Substitutions in a minibinder against a YggT family protein

The target is a YggT family protein from Bacillales, possibly a single domain of it.

Target sequence: MGSTILQFGQYIFDVYYWLILIAIFGSWFPQFQSSKVGVWVYKLVEPYLNLFRRFIPPLGAIDFSPIIALFAFRFLRGFALEGLRQSLNMIGA

The site is largely hydrophobic. Target helices contribute Y17, L21, I24, F25, W28, F64, P66, I67, I68, L70, F71, R74 and F75, and a loop adds L59, A61, I62 and D63.

Starting binder, 67 residues: QFDFFSAEDEAKFFKRLMKRFKKIAKRAGGKNAPEAQMYMTFVVVNALEGDEEAVEEYLEKLAEKLQ

The predicted pose of the binder on its target:
Amino acid sequence: MGSTILQFGQYIFDVYYWLILIAIFGSWFPQFQSSKVGVWVYKLVEPYLNLFRRFIPPLGAIDFSPIIALFAFRFLRGFALEGLRQSLNMIGA
Amino acid sequence: QFDFFSAEDEAKFFKRLMKRFKKIAKRAGGKNAPEAQMYMTFVVVNALEGDEEAVEEYLEKLAEKLQ
């Protein structure tokens, strides 16, 4: 039963990772940005990206915030899933 | 999953990658910023998949194309 919860957690993080990519690449397509799907994608992803925009000023014309957010998400995913795994192990799941 | 290398190795690689991105960003200026950001995103995606050879390939193409 513990492995099922861990797999679900992995799935949730993987879905959000793809949402981040869709938002980054979608920003080049105005039709996507104004679409119903695009608006929802940005609503889900902007809170996370905005955290990084507050701390990472652009270098010239290039915004490094999404790039750093992608790397940070990998570490966040690993940390969160390892914590979940350890918690499940503690309760004998 | 995706646990191909240690966190220390990932952080070291990320530091090297950001250094190269910073150099490229200085050369890109405003004209090439959208294209440079696109290639940098592709580099990061390939780095997260553990494909270091693809990362180096995209970095070379980006540097060549911009200067």

All structures and binding changes here come from computation, not from experiment. Each design is made from, and compared with, the best so far, called the parent. Substitutions are always in the binder. The first parent is the starting sequence, which the model cannot place reliably on the target.

1. Given Q1→D/E10→L/V44→A/V45→I, the model expects essentially unaltered binding, though a defined pose appears. In helix 1, L10 lies against target F71 and F75. In helix 2, I45 meets target L21 and F25, while A44 only grazes target I67 and F71. D1 forms a salt bridge with target R77 but sits near the like-charged target D14. The parent stays.

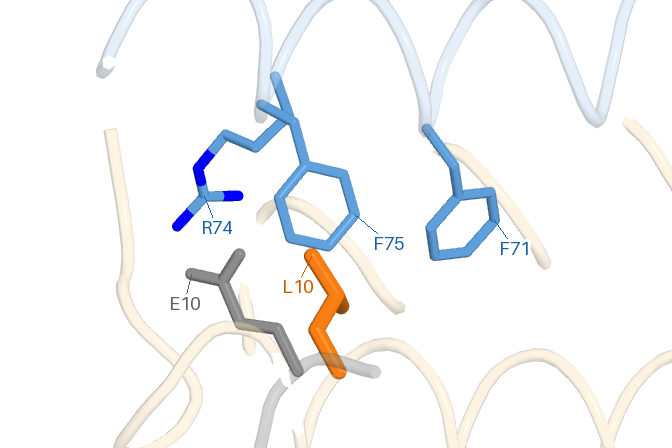
E10→L beside target F71, R74 and F75, with the old side chain gray, the new one orange and target residues blue. These views use one predicted model apiece and draw its polar contacts as dashes; the discussion ignores those that don't recur across predictions.

2. K12→E/V44→A is predicted to leave binding about as it is. Reversing a charge in helix 1 and trimming a side chain in helix 2 yield no reliable pose, and neither is kept.

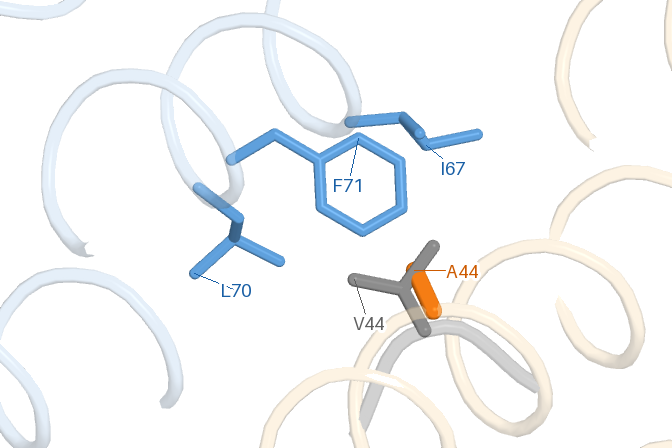
V44→A with target I67, L70 and F71.

3. Following F14→L/V44→I, the modelled complex is less stable. Position 14 loses its aromatic ring and position 44 grows, but with both poses uncertain, contacts cannot explain the decline. The parent stays.

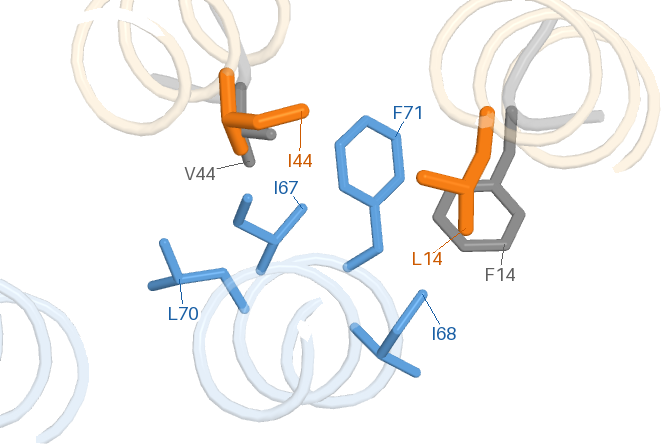
V44→I and F14→L with target I67, I68, L70 and F71.

4. With F2→L/E10→S, expected binding is much the same. A smaller hydrophobe in the N-terminal loop and a neutral polar residue in helix 1 leave the placement unresolved. Neither carries forward.

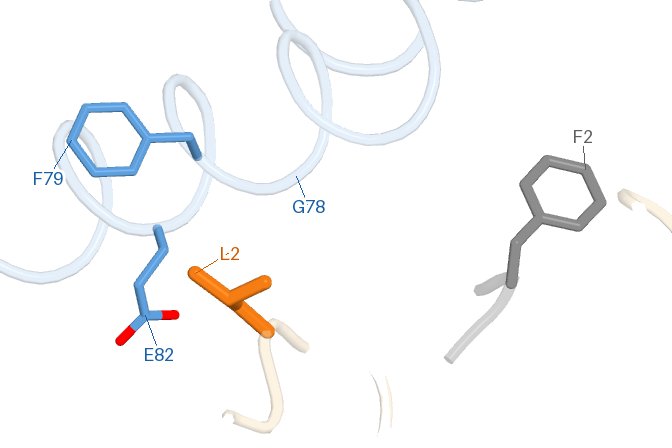
F2→L near target G78, F79 and E82, with the old binder laid onto the new pose.

5. A7→P/V44→A makes little difference to predicted binding. A proline early in helix 1, paired with the smaller residue at 44, still gives no dependable pose. The parent stays.

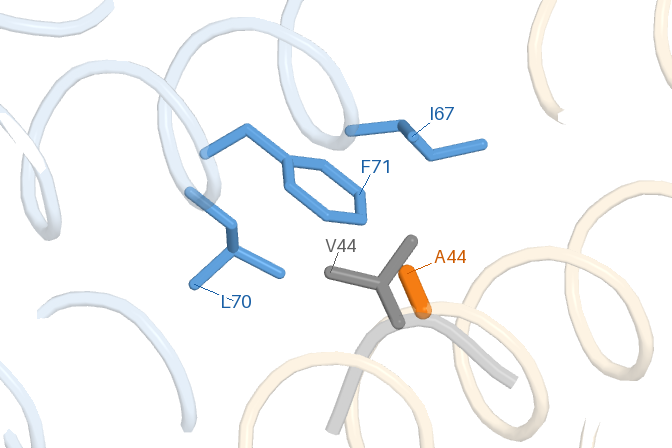
V44→A near target I67, L70 and F71.

6. After A7→M/L48→Q, the complex is predicted to be about equally stable, although the binder takes a defined position. M7 rests on target F75. Q48 hydrogen-bonds to target Y17 and the backbone of target L70, and lies against target R74, to which its own backbone hydrogen-bonds. These polar contacts bring no net gain, and the pair is dropped.

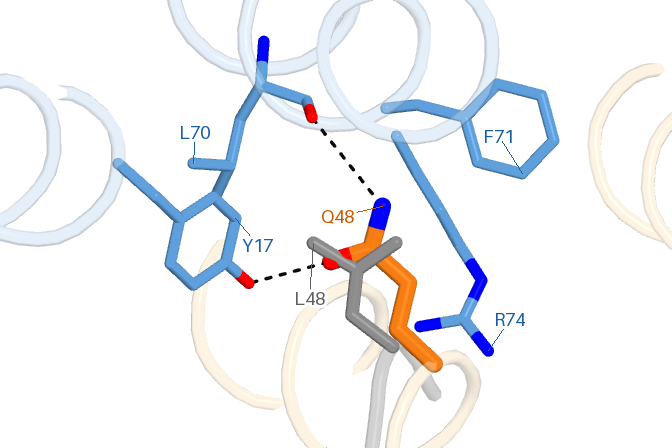
L48→Q among target Y17, L70, F71 and R74.

7. Given K22→I/Q37→F, the model expects diminished binding. Both replace polar side chains with hydrophobic ones, but there is no trustworthy pose to show why this hurts. The parent stays.

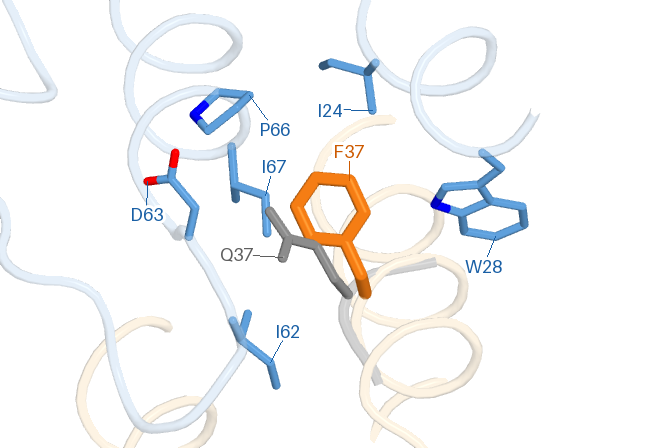
Q37→F with target I24, W28, I62, D63, P66 and I67.

8. Q1→S/E10→L/V44→A/L48→V is predicted to strengthen binding, and the pose becomes defined. L10 lies on target F71, R74 and F75, a plausible improvement over glutamate beside two aromatic rings. A44 fits against target I67, V48 nestles among target Y17, L70, F71 and R74, and S1 makes no lasting contact. Design 1 also has L10 and A44, which suggests that V48 matters, but positions 1 and 45 differ too. This becomes the parent.

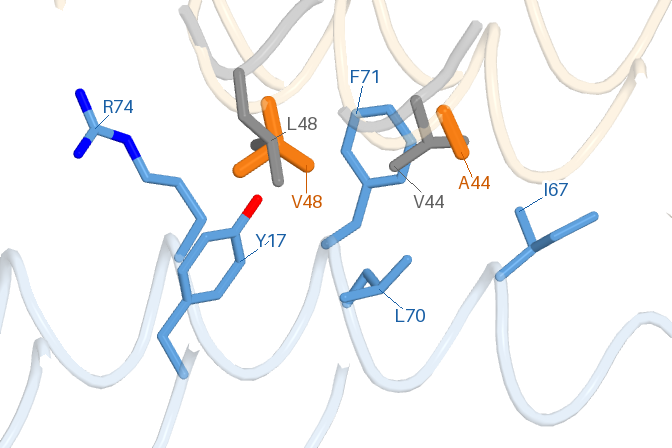
L48→V and V44→A with target Y17, I67, L70, F71 and R74.

9. Following F14→L/K22→A/M38→R/M40→P, the modelled complex is far less stable and has no reliable pose. In the parent, these four residues touch target F71, L59, W28 and F64, respectively. Proline probably disrupts helix 2, and arginine brings charge to a nonpolar contact, but the effects cannot be separated. None is kept.

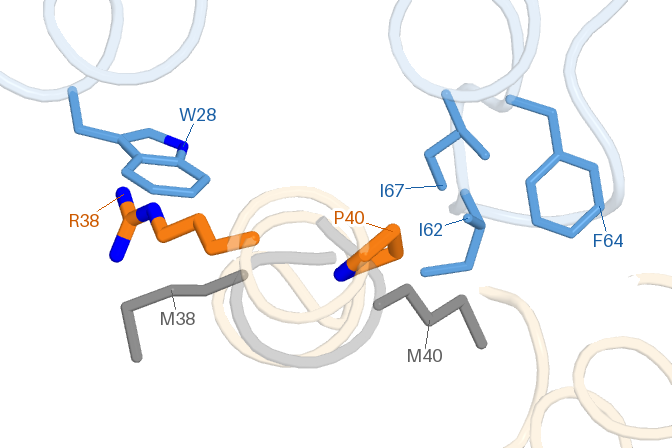
M40→P and M38→R with target W28, I62, F64 and I67, the variant laid onto the parent's pose.

10. With F14→L/V48→W, expected binding falls and the pose becomes uncertain. Tryptophan may be too large for the space valine fills among target Y17, L70, F71 and R74. Removing the F14 ring from target F71 could also be responsible. The parent stays.

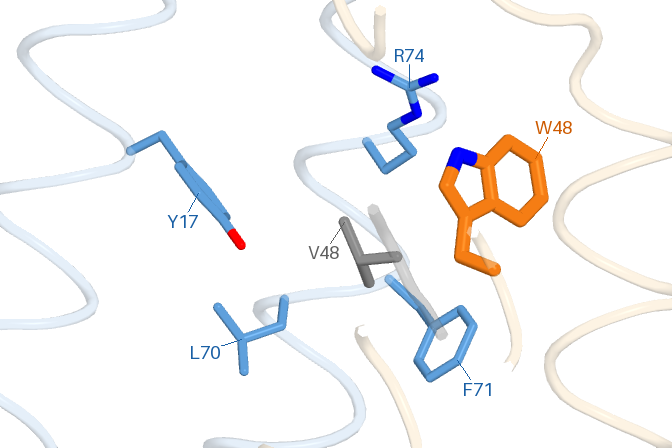
V48→W with target Y17, L70, F71 and R74, the variant laid onto the parent's pose.

11. F2→W/K22→V leaves predicted binding roughly as it is. F2 only brushes target R74, whereas W2 lies against target Y17, R74 and R77. V22 retains lysine's contact with target L59. Binder A11, A33 and T41 also pick up target F75, A61 and W28, respectively. Added contact does not translate into a gain here, and the parent stays.

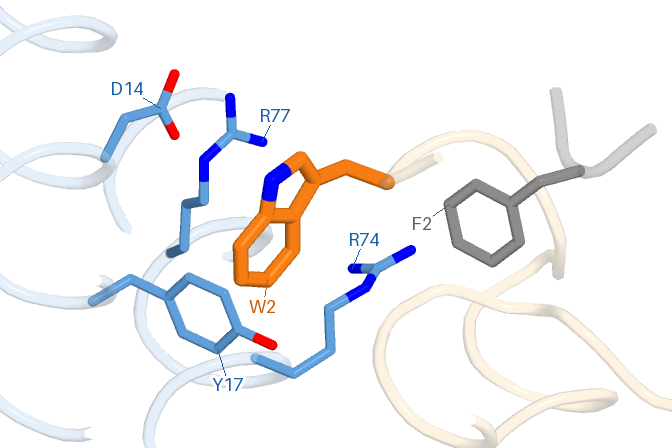
F2→W with target D14, Y17, R74 and R77, the old binder laid onto the new pose.

12. After F2→M/T41→I, the complex is predicted to be more stable. T41 touches target F25, and I41 reaches target I24 as well. Exchanging a hydroxyl for more hydrocarbon suits this patch and is the likelier cause, since M2 merely grazes target D14 and R77, though neither is tested alone. Binder A11 gains target F75 and M40 gains target I67, while V45 loses target F25 and V48 loses target L70. This becomes the parent.

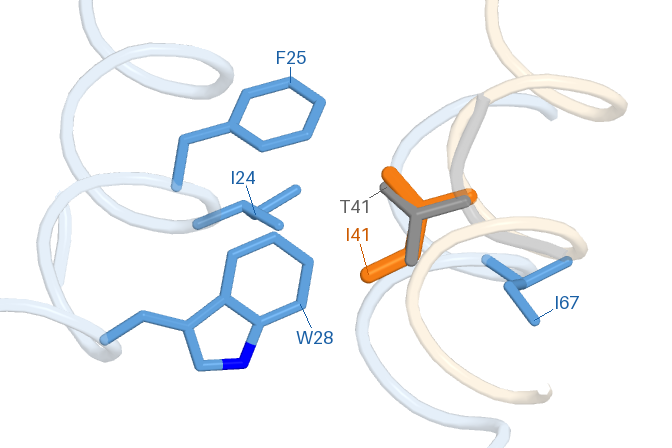
T41→I with target I24, F25, W28 and I67.

13. Given L10→P/L17→K, the model expects greatly diminished binding and can no longer place the binder. Both leucines lie on target F71 in the parent, and L10 also covers target R74 and F75. Proline may distort helix 1, while lysine puts a charge at a hydrophobic contact. Both are discarded.

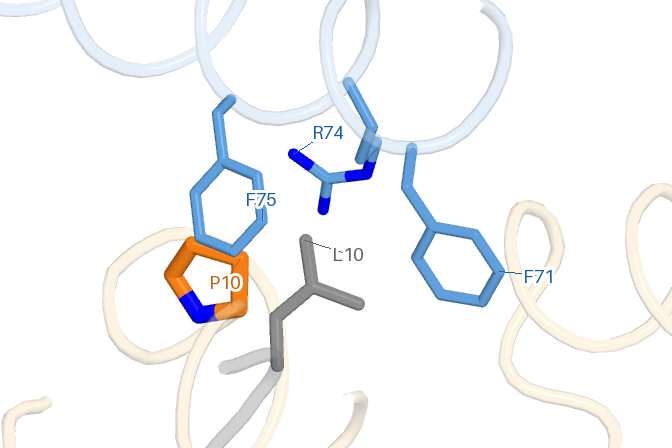
L10→P with target F71, R74 and F75, the variant laid onto the parent's pose.

14. D3→W/F14→L/A25→M/M40→W is predicted to weaken binding sharply, leaving no dependable pose. In the parent, A25 sits against target L59, I62 and F64, and M40 against target F64 and I67, so larger residues may crowd this end of the site. F14 contacts target I68 and F71, while D3 hardly reaches target R74. Every design with F14→L fares worse, though always alongside other substitutions. The parent stays.

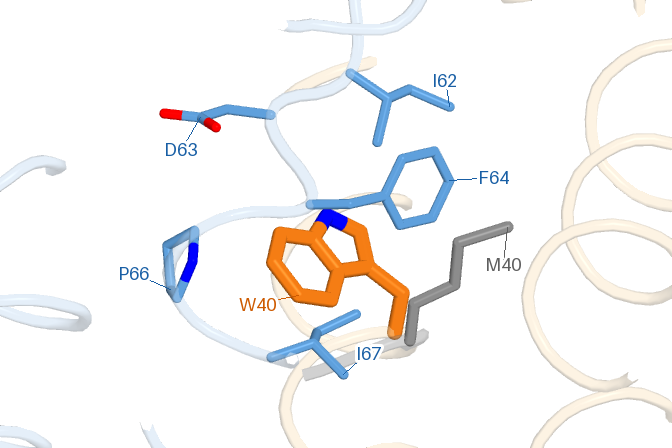
M40→W with target I62, D63, F64, P66 and I67.

15. Following A47→Y/E49→M, the modelled complex is much less stable and its pose is unreliable. A47 lies against target F71, where tyrosine may not fit. Methionine cannot replace the hydrogen bond from E49 to target Y17. Either could explain the loss, and neither is kept.

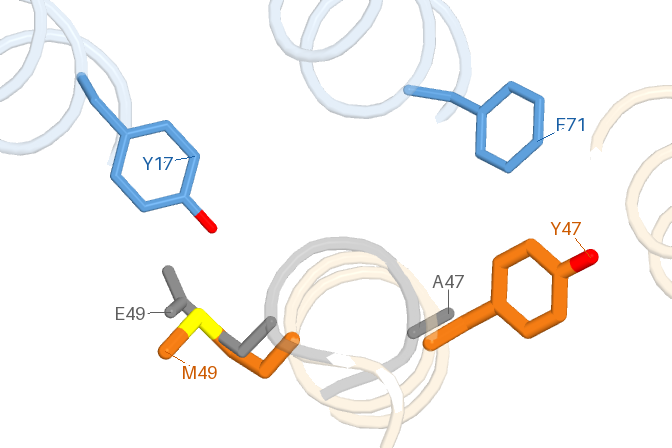
A47→Y and E49→M with target Y17 and F71.

16. With A7→P/F21→L, expected binding is greatly improved. Both positions touch less of the target: P7 only skims target F75, which A7 rests on, and L21 keeps target F64 but gives up target I67. The rest of helix 1 changes partners. F14 exchanges target I68 for R74 and F75, and M18 takes up target F71 as L10 and L17 leave it. The smaller residue at 21 may let the helix settle better. A7→P brings no gain in design 5, but that background differs, so it may contribute here. This becomes the parent.

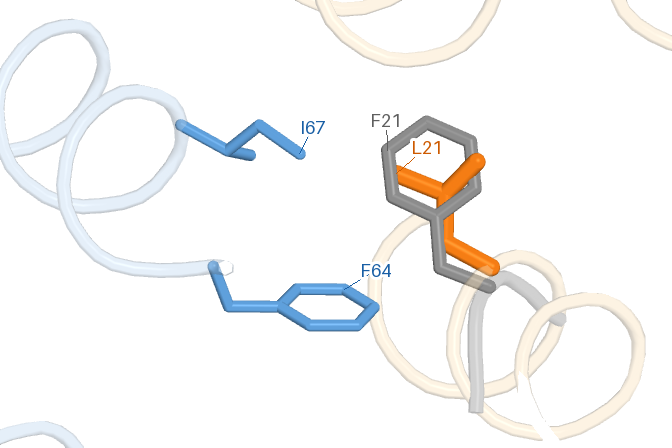
F21→L with target F64 and I67.

17. L21→V/A25→Y is predicted to weaken binding severely, and the pose is lost. Valine may be too short to reach target F64, and it suits a helix less well than leucine. Tyrosine probably overfills the space A25 occupies against target L59, I62 and F64, echoing methionine in design 14. The parent stays.

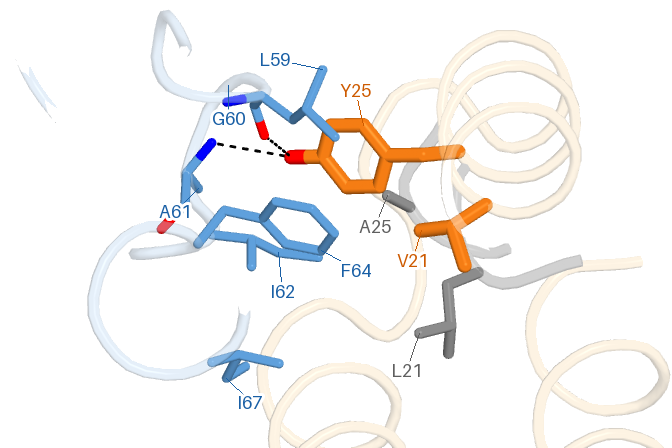
A25→Y and L21→V with target L59, G60, A61, I62, F64 and I67.

18. After L21→F/F42→L/V43→T/K65→L, the complex is predicted to be less stable. L42 keeps the contact with target F25, and positions 43 and 65 have no steady target contact before or after. F21 regains target I67, and helix 1 reverts: L10 and L17 return to target F71, M18 leaves it, and F14 trades target R74 and F75 for I68. Because P7 is still present, this points to position 21 as controlling the arrangement, although the other substitutions may share in the loss. The parent stays.

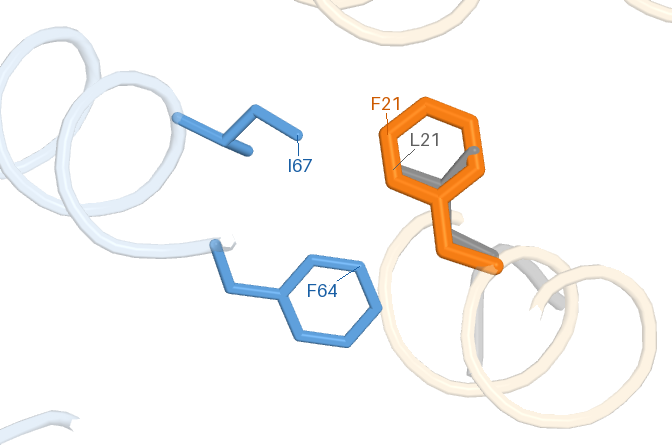
L21→F with target F64 and I67.

The best overall is design 16, with a confidently modelled interface and far better predicted binding than the start. It carries Q1→S/F2→M/A7→P/E10→L/F21→L/T41→I/V44→A/L48→V.

Final binder: SMDFFSPEDLAKFFKRLMKRLKKIAKRAGGKNAPEAQMYMIFVAVNAVEGDEEAVEEYLEKLAEKLQ

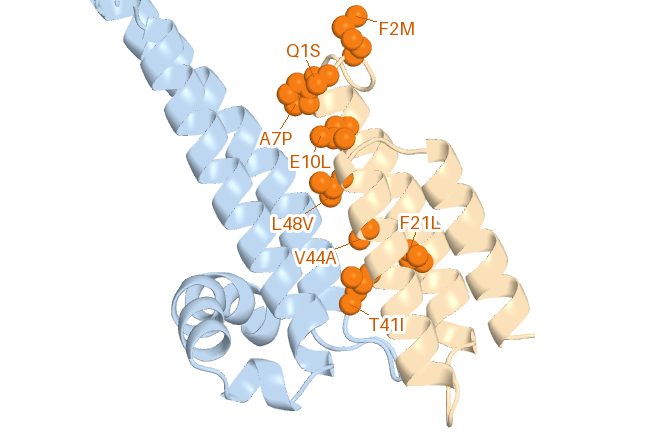
The whole final complex, with the target pale blue, the binder pale orange and side chains that differ from the start as orange spheres.

The predictions favor two binder helices presenting closely fitted, mostly nonpolar side chains. On helix 1, L10, A11, aromatic F14 and M18 together cover target F71, R74 and F75, with M18 also reaching target F64 and I68. Medium-sized L21, K22, and small A25 and A28 share the patch formed by target L59, I62 and F64. On helix 2, hydrophobic M38, I41, F42 and V45 cover target I24, F25 and W28, and M40 meets target I62. Compact A44 and V48 suit the surface around target I67, L70 and F71. Binder Q37 and E49 supply hydrogen bonds to the backbone of target D63 and to target Y17, respectively.

The predictions disfavor designs with extra bulk at binder positions 25, 40, 47 or 48, proline at 10 or 40, new charges at 17 or 38, or loss of F14, Q37 or E49. At 21 they favor leucine over phenylalanine or valine. These preferences are inferred from grouped substitutions, but together they favor a close fit over simply adding hydrophobic bulk.